# Reshaping a nanobody's interface with an archaeal UPF0248 protein

The starting design was a nanobody modelled against UPF0248 protein DRZ77_00245, from a Candidatus Woesearchaeota archaeon.

Target sequence: MRLVDLLNKIRWDEHENEEDYEVWIYDRIAKKEKKIAFKMIANIGKSFIELIDSTEIPLHRIRKIVKRGEVVWEKRR

Starting nanobody: QVQLVESGGGLVQAGGSLRLSCTASGRTIRLIIVAWFRQAPGKERDRVSAIILISGATWYHDSVKGRFTISRDNAKNTVYLQMNSLKPEDTAVYYCAARDLGSGDPGTGYQYWGQGTQVTVSS

The predicted pose of the binder on its target:
């Protein structure tokens, strides 16, 4: 499943609860992965997500998606 | 088409409280974010608070954190801004704005705006 399809599934599938999900990105400044609660995502675009604070994160910076502590998607490489 | 109507503005003494309401009508199912903006004379319009309608997640500008609370009542298509501990510098026209899912692109602005409601905080 493509990342964008998974993100839209989490948001729109009635069998999903977005409170279960975290999105992990690599923070180049901290040199660490940073987690973002899925609920903070305002808009899911074709190549970006937008957070409620207007921060735009390219999809290619997302390293993994975690559901209730379990990795359910992980970027290859 | 979506229409937004603000209410609840007025004149209040410093330290007082006001509650603003923003009621949406029309094709509201496509709305994803509602935000409050404010603009004082001669200043840029600034975003004060926002709420993601589907998740309930909220955001506040640092200048209002701890004093203002945004909330929603989805059954009434209404978003509220509770403003406590008001200061003269909060004096501005407050606008409700909404972002439509149909824009498609991140970073697109807000498509729907209310008429604005005046908030005046006297010292």
């Amino acid at each position: 499943m493509r990342l964008v399809d998974l993100l839209n599934k989490i948001r729109w599938d009635e069998h999903e609860n977005e409170e279960d999900y975290e999105v992990w990105i690599y923070d180049r400044i901290a040199k660490k992965e940073k987690k973002i609660a899925f609920k903070m995502i305002a808009n899911i675009g074709k190549s970006f997500i937008e957070l409620i604070d207007s921060t735009e994160i390219p999809l290619h910076r997302i390293r993994k998606i975690v559901k209730r502590g379990e990795v359910v998607w992980e970027k290859r490489r | 088409q979506v229409q937004l109507v603000e209410s609840g503005g007025g004149l209040v003494q410093a330290g007082g409280s006001l509650r603003l309401s923003c009621t949406a009508s029309g094709r509201t199912i496509r709305l994803i974010i509602v935000a409050w903006f404010r603009q004082a004379p001669g200043k840029e319009r600034d975003r004060v608070s926002a709420i993601i309608l589907i998740s309930g997640a909220t955001w506040y500008h640092d200048s209002v954190k701890g004093r203002f609370t945004i909330s929603r009542d989805n059954a009434k298509n209404t978003v509220y801004l509770q403003m406590n501990s008001l200061k003269p510098e909060d004096t501005a026209v407050y606008y409700c704005a909404a972002r439509d899912l149909g824009s498609g692109d991140p970073g697109t602005g807000y498509q729907y705006w209310g008429q604005g409601t005046q908030v005046t905080v006297s010292s």

Numbering is sequential along each chain, and residues belong to the nanobody unless marked as the target's. In CDR1, I32 and I33 lay against target N43 and A42. CDR2 covered target R11, W12, K39, M40, A42, I52 and D53, while framework R47 hydrogen-bonded to target I52 and S54. CDR3 reached target W12, F48, E50 and E56.

Every structure and outcome here came from computation, and no affinity was measured. Each step mutated the running best, and only improvements were carried forward.

## CDR2 beside the target's R11 and W12

The first step, I54→W, enlarged a side chain resting on target R11 and W12. This variant was a weaker predicted binder than the starting design. Tryptophan kept both contacts and added target E18, so touching more of the target did not ensure a better fit.

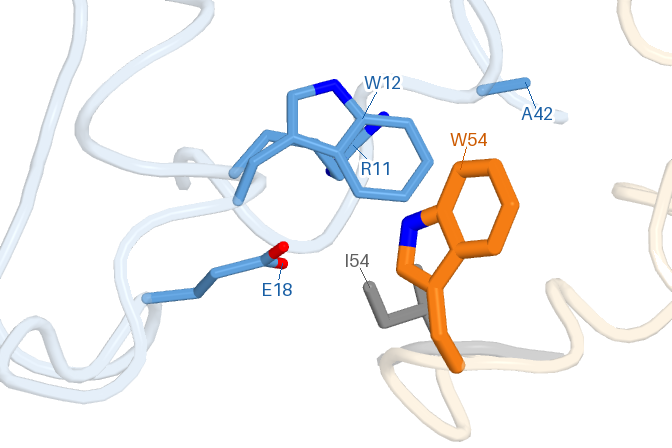
I54→W, with the old side chain gray, the new one orange, and target R11, W12, E18 and A42 blue. Dashes in these pictures mark polar contacts in a single prediction; the text goes by what most predictions agree on, which may be fewer bonds.

I54→Y put a different ring in place of the same isoleucine. Predicted binding got worse. Tyrosine touched the same residues as tryptophan and hydrogen-bonded to the backbone of target R11. Both results suggested that this spot suits a compact aliphatic group better than a large aromatic.

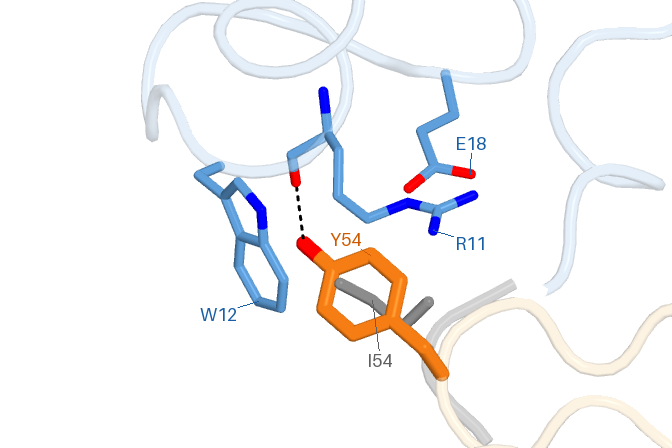
I54→Y beside target R11, W12 and E18.

## The loops along the target's strands

S55→P + D105→S + P106→K changed a serine hydrogen-bonded to the backbone of target K39, an aspartate grazing target N43, and a proline against target F48 and E56. Relative to the running best, this made a far poorer predicted binder. No reliable pose emerged. Proline lacks serine's hydroxyl and restricts the backbone, but any of the mutations could have been responsible.

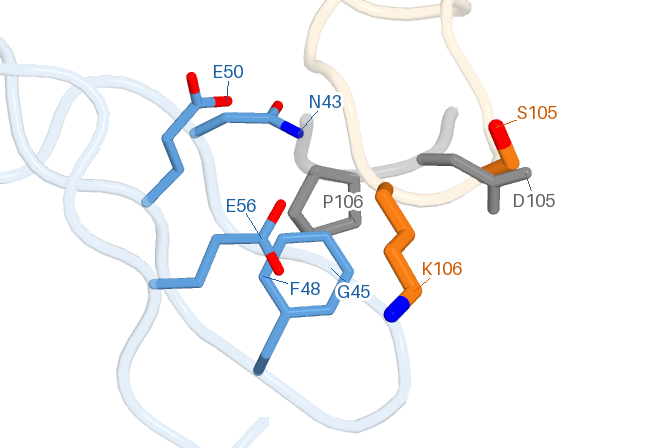
P106→K and D105→S near target N43, F48 and E56.

I33→L + A57→G + P106→Y altered contacts with target A42, target K39 and M40, and target F48 and E56, respectively. The modelled complex suggested looser binding. L33 shifted to target I52 and Y106 kept proline's partners, while G57 only brushed the surface. Losing alanine's methyl group may have cost useful packing.

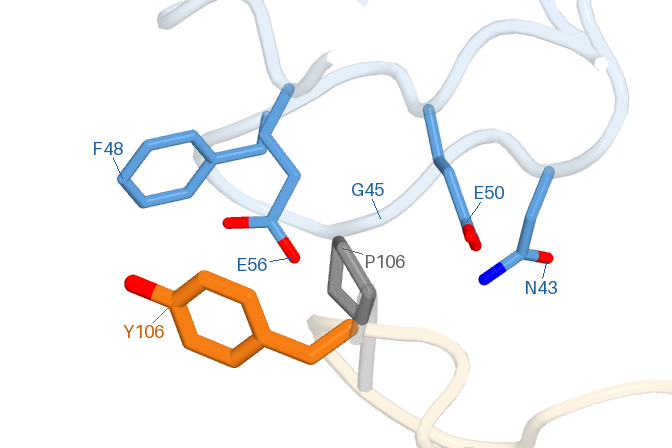
P106→Y near target F48, E50 and E56.

I33→F + A50→W + W59→H replaced the residue on target A42 and two on target I52, with W59 also touching target D53. This variant was predicted to bind far more weakly. It could not be placed confidently; crowding from tryptophan in an alanine's space was one possible cause.

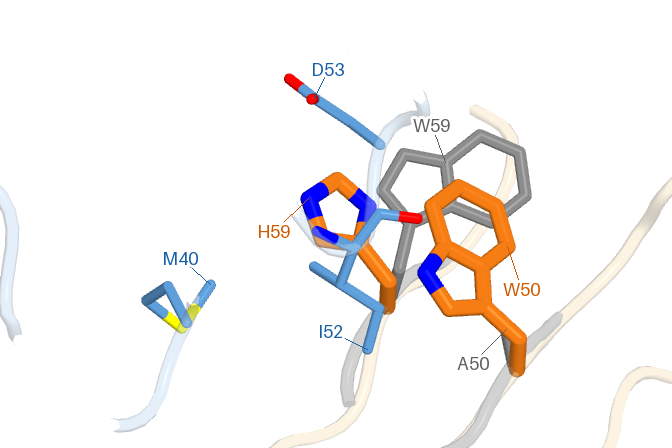
W59→H and A50→W, laid onto the earlier pose, with target M40, I52 and D53.

I32→A + I54→N + G107→A changed residues that met target N43, target R11 and W12, and, through a backbone hydrogen bond, target E56. Computed binding got worse. Neither alanine held a steady contact, and N54 only skimmed target R11 and E18, suggesting lost packing and hydrogen bonding.

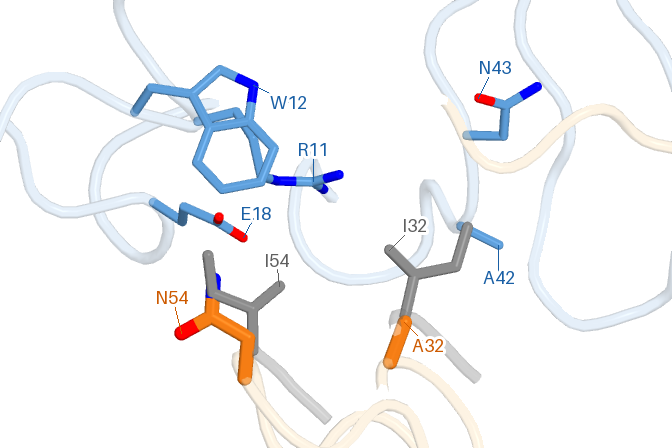
I54→N and I32→A near target R11, W12 and N43.

I51→L + D105→Y + P106→R replaced residues grazing target I52 and N43, plus the proline on target F48 and E56. The result was a poorer predicted binder than the running best. Its pose was too uncertain to show why.

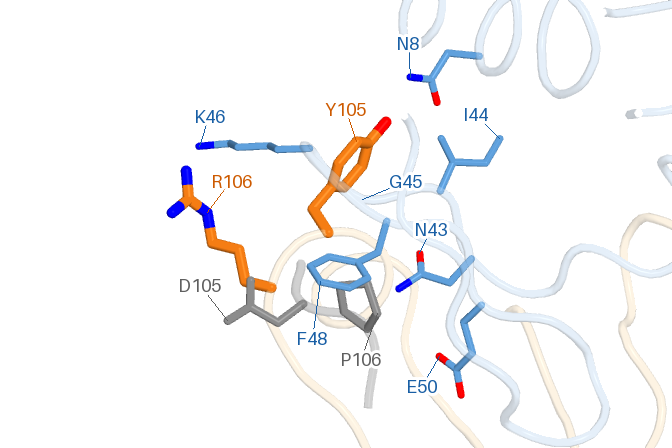
P106→R and D105→Y, laid onto the earlier pose, near target N43, K46 and F48.

R99→L + L101→I + G104→I changed the arginine salt-bridged to target E50, the leucine on target W12 and a glycine just reaching target G45. Modelling suggested much looser binding. There was no dependable pose, but leucine cannot form a salt bridge, which plausibly contributed.

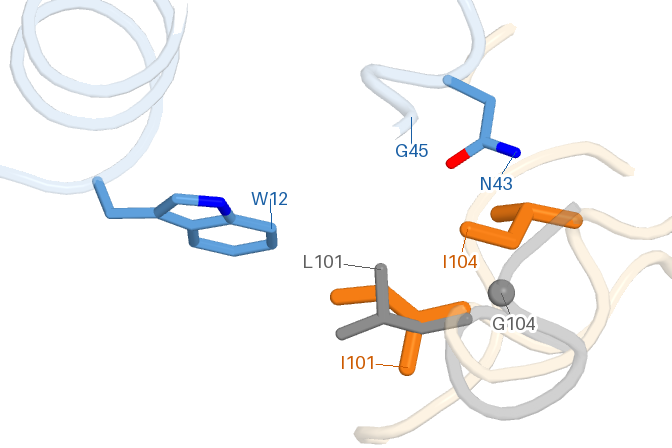
G104→I and L101→I, laid onto the earlier pose, with target W12, N43 and G45.

## CDR1 and the target's W12

L31→N changed a leucine that had no lasting target contact. The variant was a stronger predicted binder and became the running best. N31 settled against target W12 and L101 gained target A42, while I32, I33 and binder I52 lost their packing on target N43, A42 and M40, respectively. The polar amide may have helped the loops seat differently.

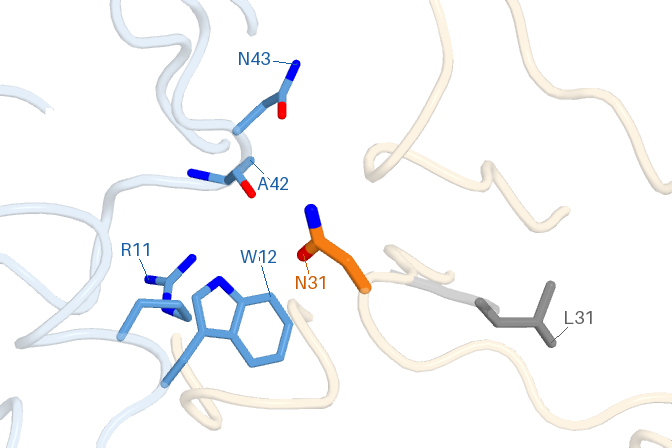
L31→N near target R11 and W12, with the old binder laid onto the new pose.

N31→L + L53→V + P106→S reverted the asparagine on target W12, shortened a leucine with no steady partner, and replaced the proline on target F48. Predicted binding got much worse. None of the new residues held a contact, and I33, binder I52 and L101 returned toward their starting arrangement, consistent with undoing the previous gain.

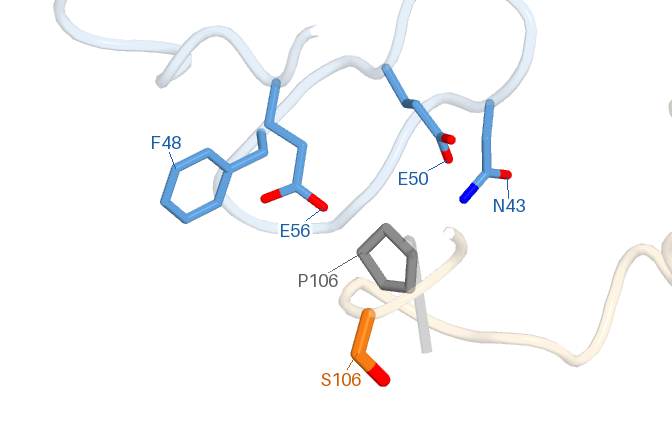
P106→S near target F48, E50 and E56.

## Polar contacts around the target's K39 and E50

I51→V + S55→T + R99→L altered a light touch on target I52, the hydrogen bond to target K39 and the salt bridge to target E50. Relative to the running best, this made a far poorer predicted binder. No convincing pose emerged, and arginine's loss was again a suspect, though not isolated.

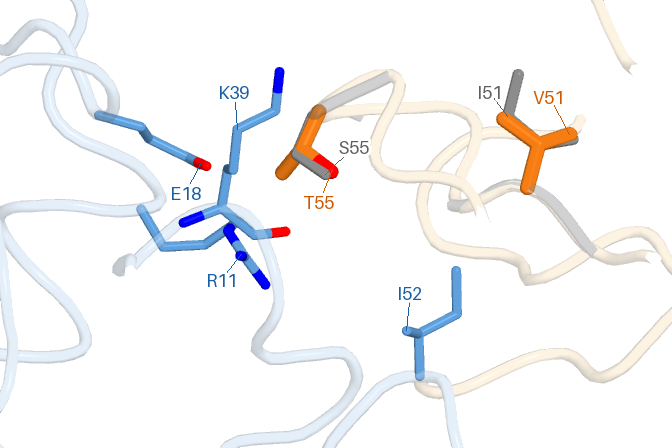
S55→T and I51→V, laid onto the earlier pose, near target K39 and I52.

R99→D reversed the charge paired with target E50. The model suggested much looser binding. The complex could not be placed reliably, probably because attraction had given way to repulsion between carboxylates.

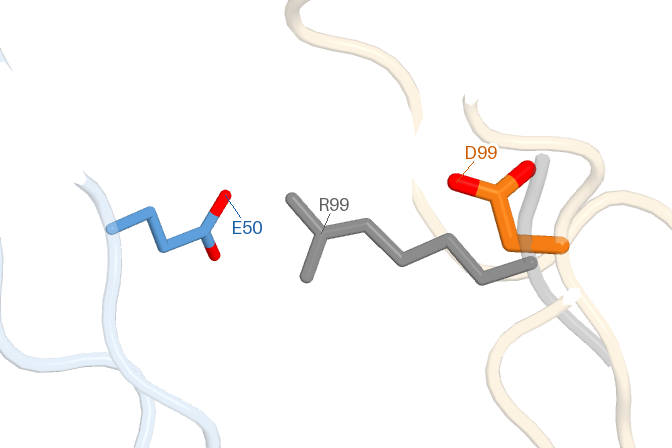
R99→D, laid onto the earlier pose, with target E50.

I51→L + S55→N + P106→N changed the residues grazing target I52, hydrogen-bonding to target K39 and resting on target F48. This variant was predicted to bind more strongly, and all three mutations were kept. N55 held target K39 and added a hydrogen bond to target E18. L51 remained peripheral and N106 left the surface, while D105 engaged target G45 and K46. Either loop's new contacts could have explained the gain.

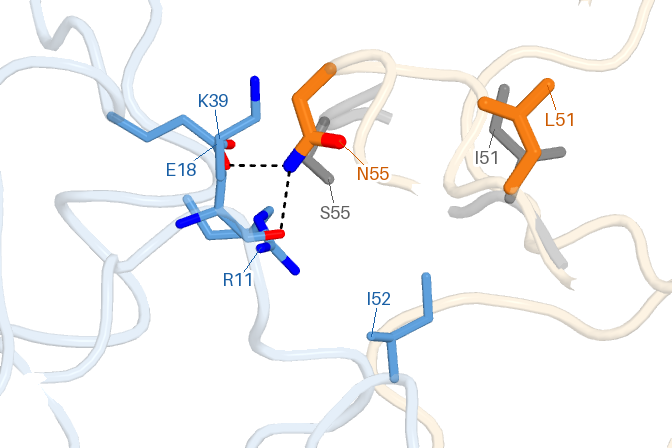
S55→N and I51→L near target E18, K39 and I52.

N55→D put an acid in place of the amide bonded to target E18 and K39. Expected binding got much worse. No trustworthy pose remained. Aspartate is similar in shape, but its side chain cannot donate hydrogen bonds and probably repelled target E18.

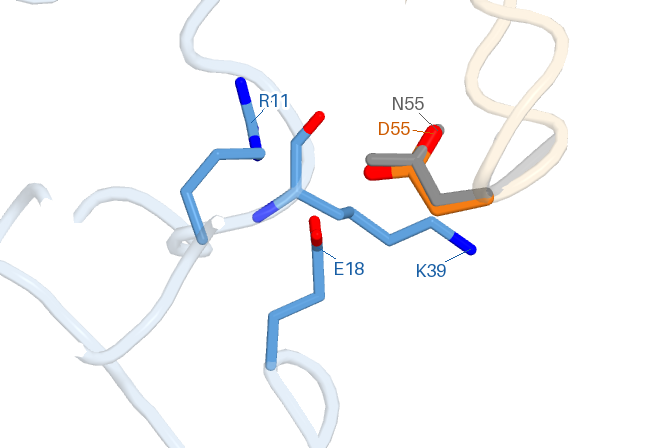
N55→D, laid onto the earlier pose, with target R11, E18 and K39.

R99→H exchanged the arginine paired with target E50 for histidine. This made a far poorer predicted binder than the running best. H99 merely brushed target N43, while A50 and A57 lost their packing on target I52 and K39. Shorter and mostly neutral, histidine apparently could not sustain the salt bridge.

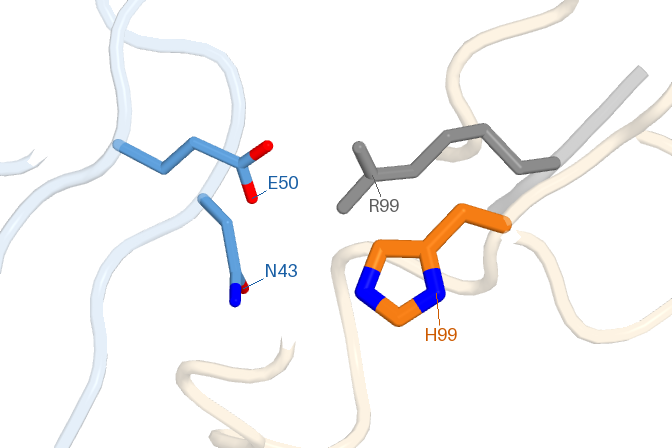
R99→H with target N43 and E50.

## The loops around the target's N43 and W12

S103→A removed the hydroxyl from a residue whose backbone hydrogen-bonded to target N43. The modelled complex suggested tighter binding, and the mutation was carried forward. A103 only grazed target N43, so the contacts did not explain the improvement.

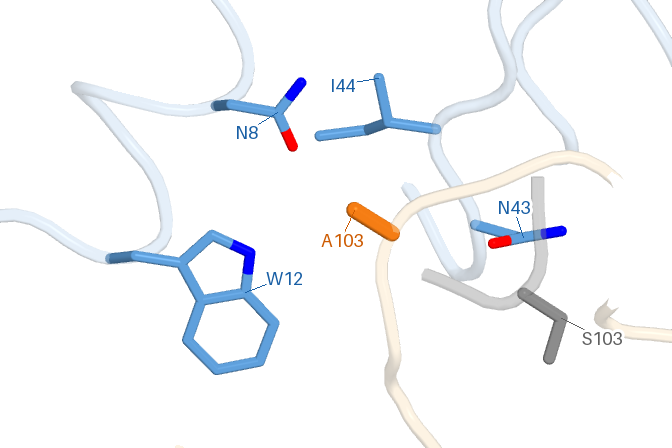
S103→A near target W12 and N43, with the old binder laid onto the new pose.

I32→F + N55→S + G102→K changed an isoleucine now without a steady partner, the asparagine bonded to target E18 and K39, and a glycine skimming target W12 and N43. The variant was a stronger predicted binder and became the running best. F32 made no stable contact, S55 held target K39 but not E18, and K102 lay against target W12. I54 regained target R11 and W12, and A57 regained target M40, although some other contacts lapsed. Lysine can pair favorably with an aromatic ring, but its contribution was not isolated.

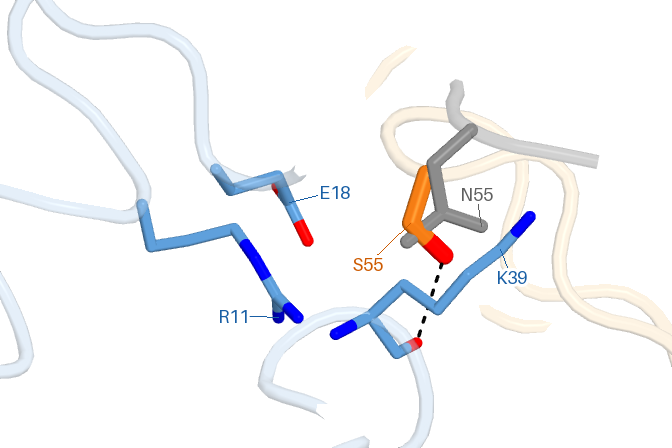
N55→S with target R11, E18 and K39.

G104→Q added a side chain where glycine lightly touched target N43 through K46. Predicted binding stayed about where it was, so glycine was retained. Q104 found no steady partner and D105 lost its backbone hydrogen bond to target N43, suggesting some tolerance in this stretch.

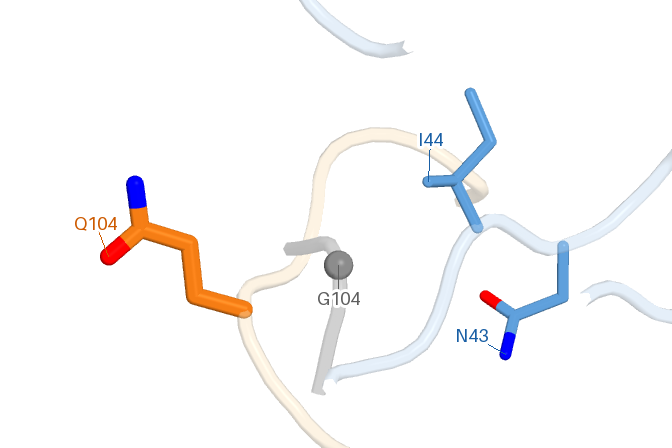
G104→Q with target N43 and I44.

## The whole interface

The best design carried L31→N + I32→F + I51→L + G102→K + S103→A + P106→N. Its interface was modelled confidently, and its predicted binding was far better than the starting design's.

Final nanobody: QVQLVESGGGLVQAGGSLRLSCTASGRTIRNFIVAWFRQAPGKERDRVSALILISGATWYHDSVKGRFTISRDNAKNTVYLQMNSLKPEDTAVYYCAARDLKAGDNGTGYQYWGQGTQVTVSS

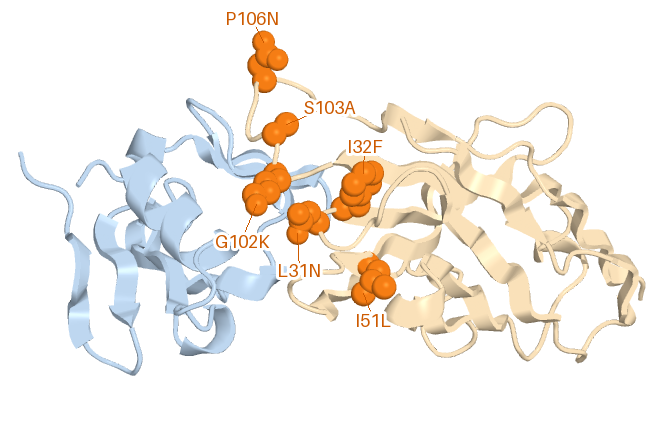
The final complex, with the target pale blue, the binder pale orange and side chains that differ from the start as orange spheres.

The predictions most clearly favored a long, positive arginine at position 99, facing target E50; every variant lacking it fared far worse. At position 55 they favored a neutral hydrogen-bond donor, serine or asparagine, for the backbone of target K39. Around target W12 they favored a small amide at 31 and isoleucine at 54, accompanied by L101 and K102.

The favored design also kept A50, binder I52 and W59 as nonpolar cover for target I52, with R47 hydrogen-bonding alongside and the small A57 against target K39 and M40, although none of these was tested alone. The predictions argued against acids at 55 or 99, large aromatics at 54 and, less certainly, extra bulk at 50.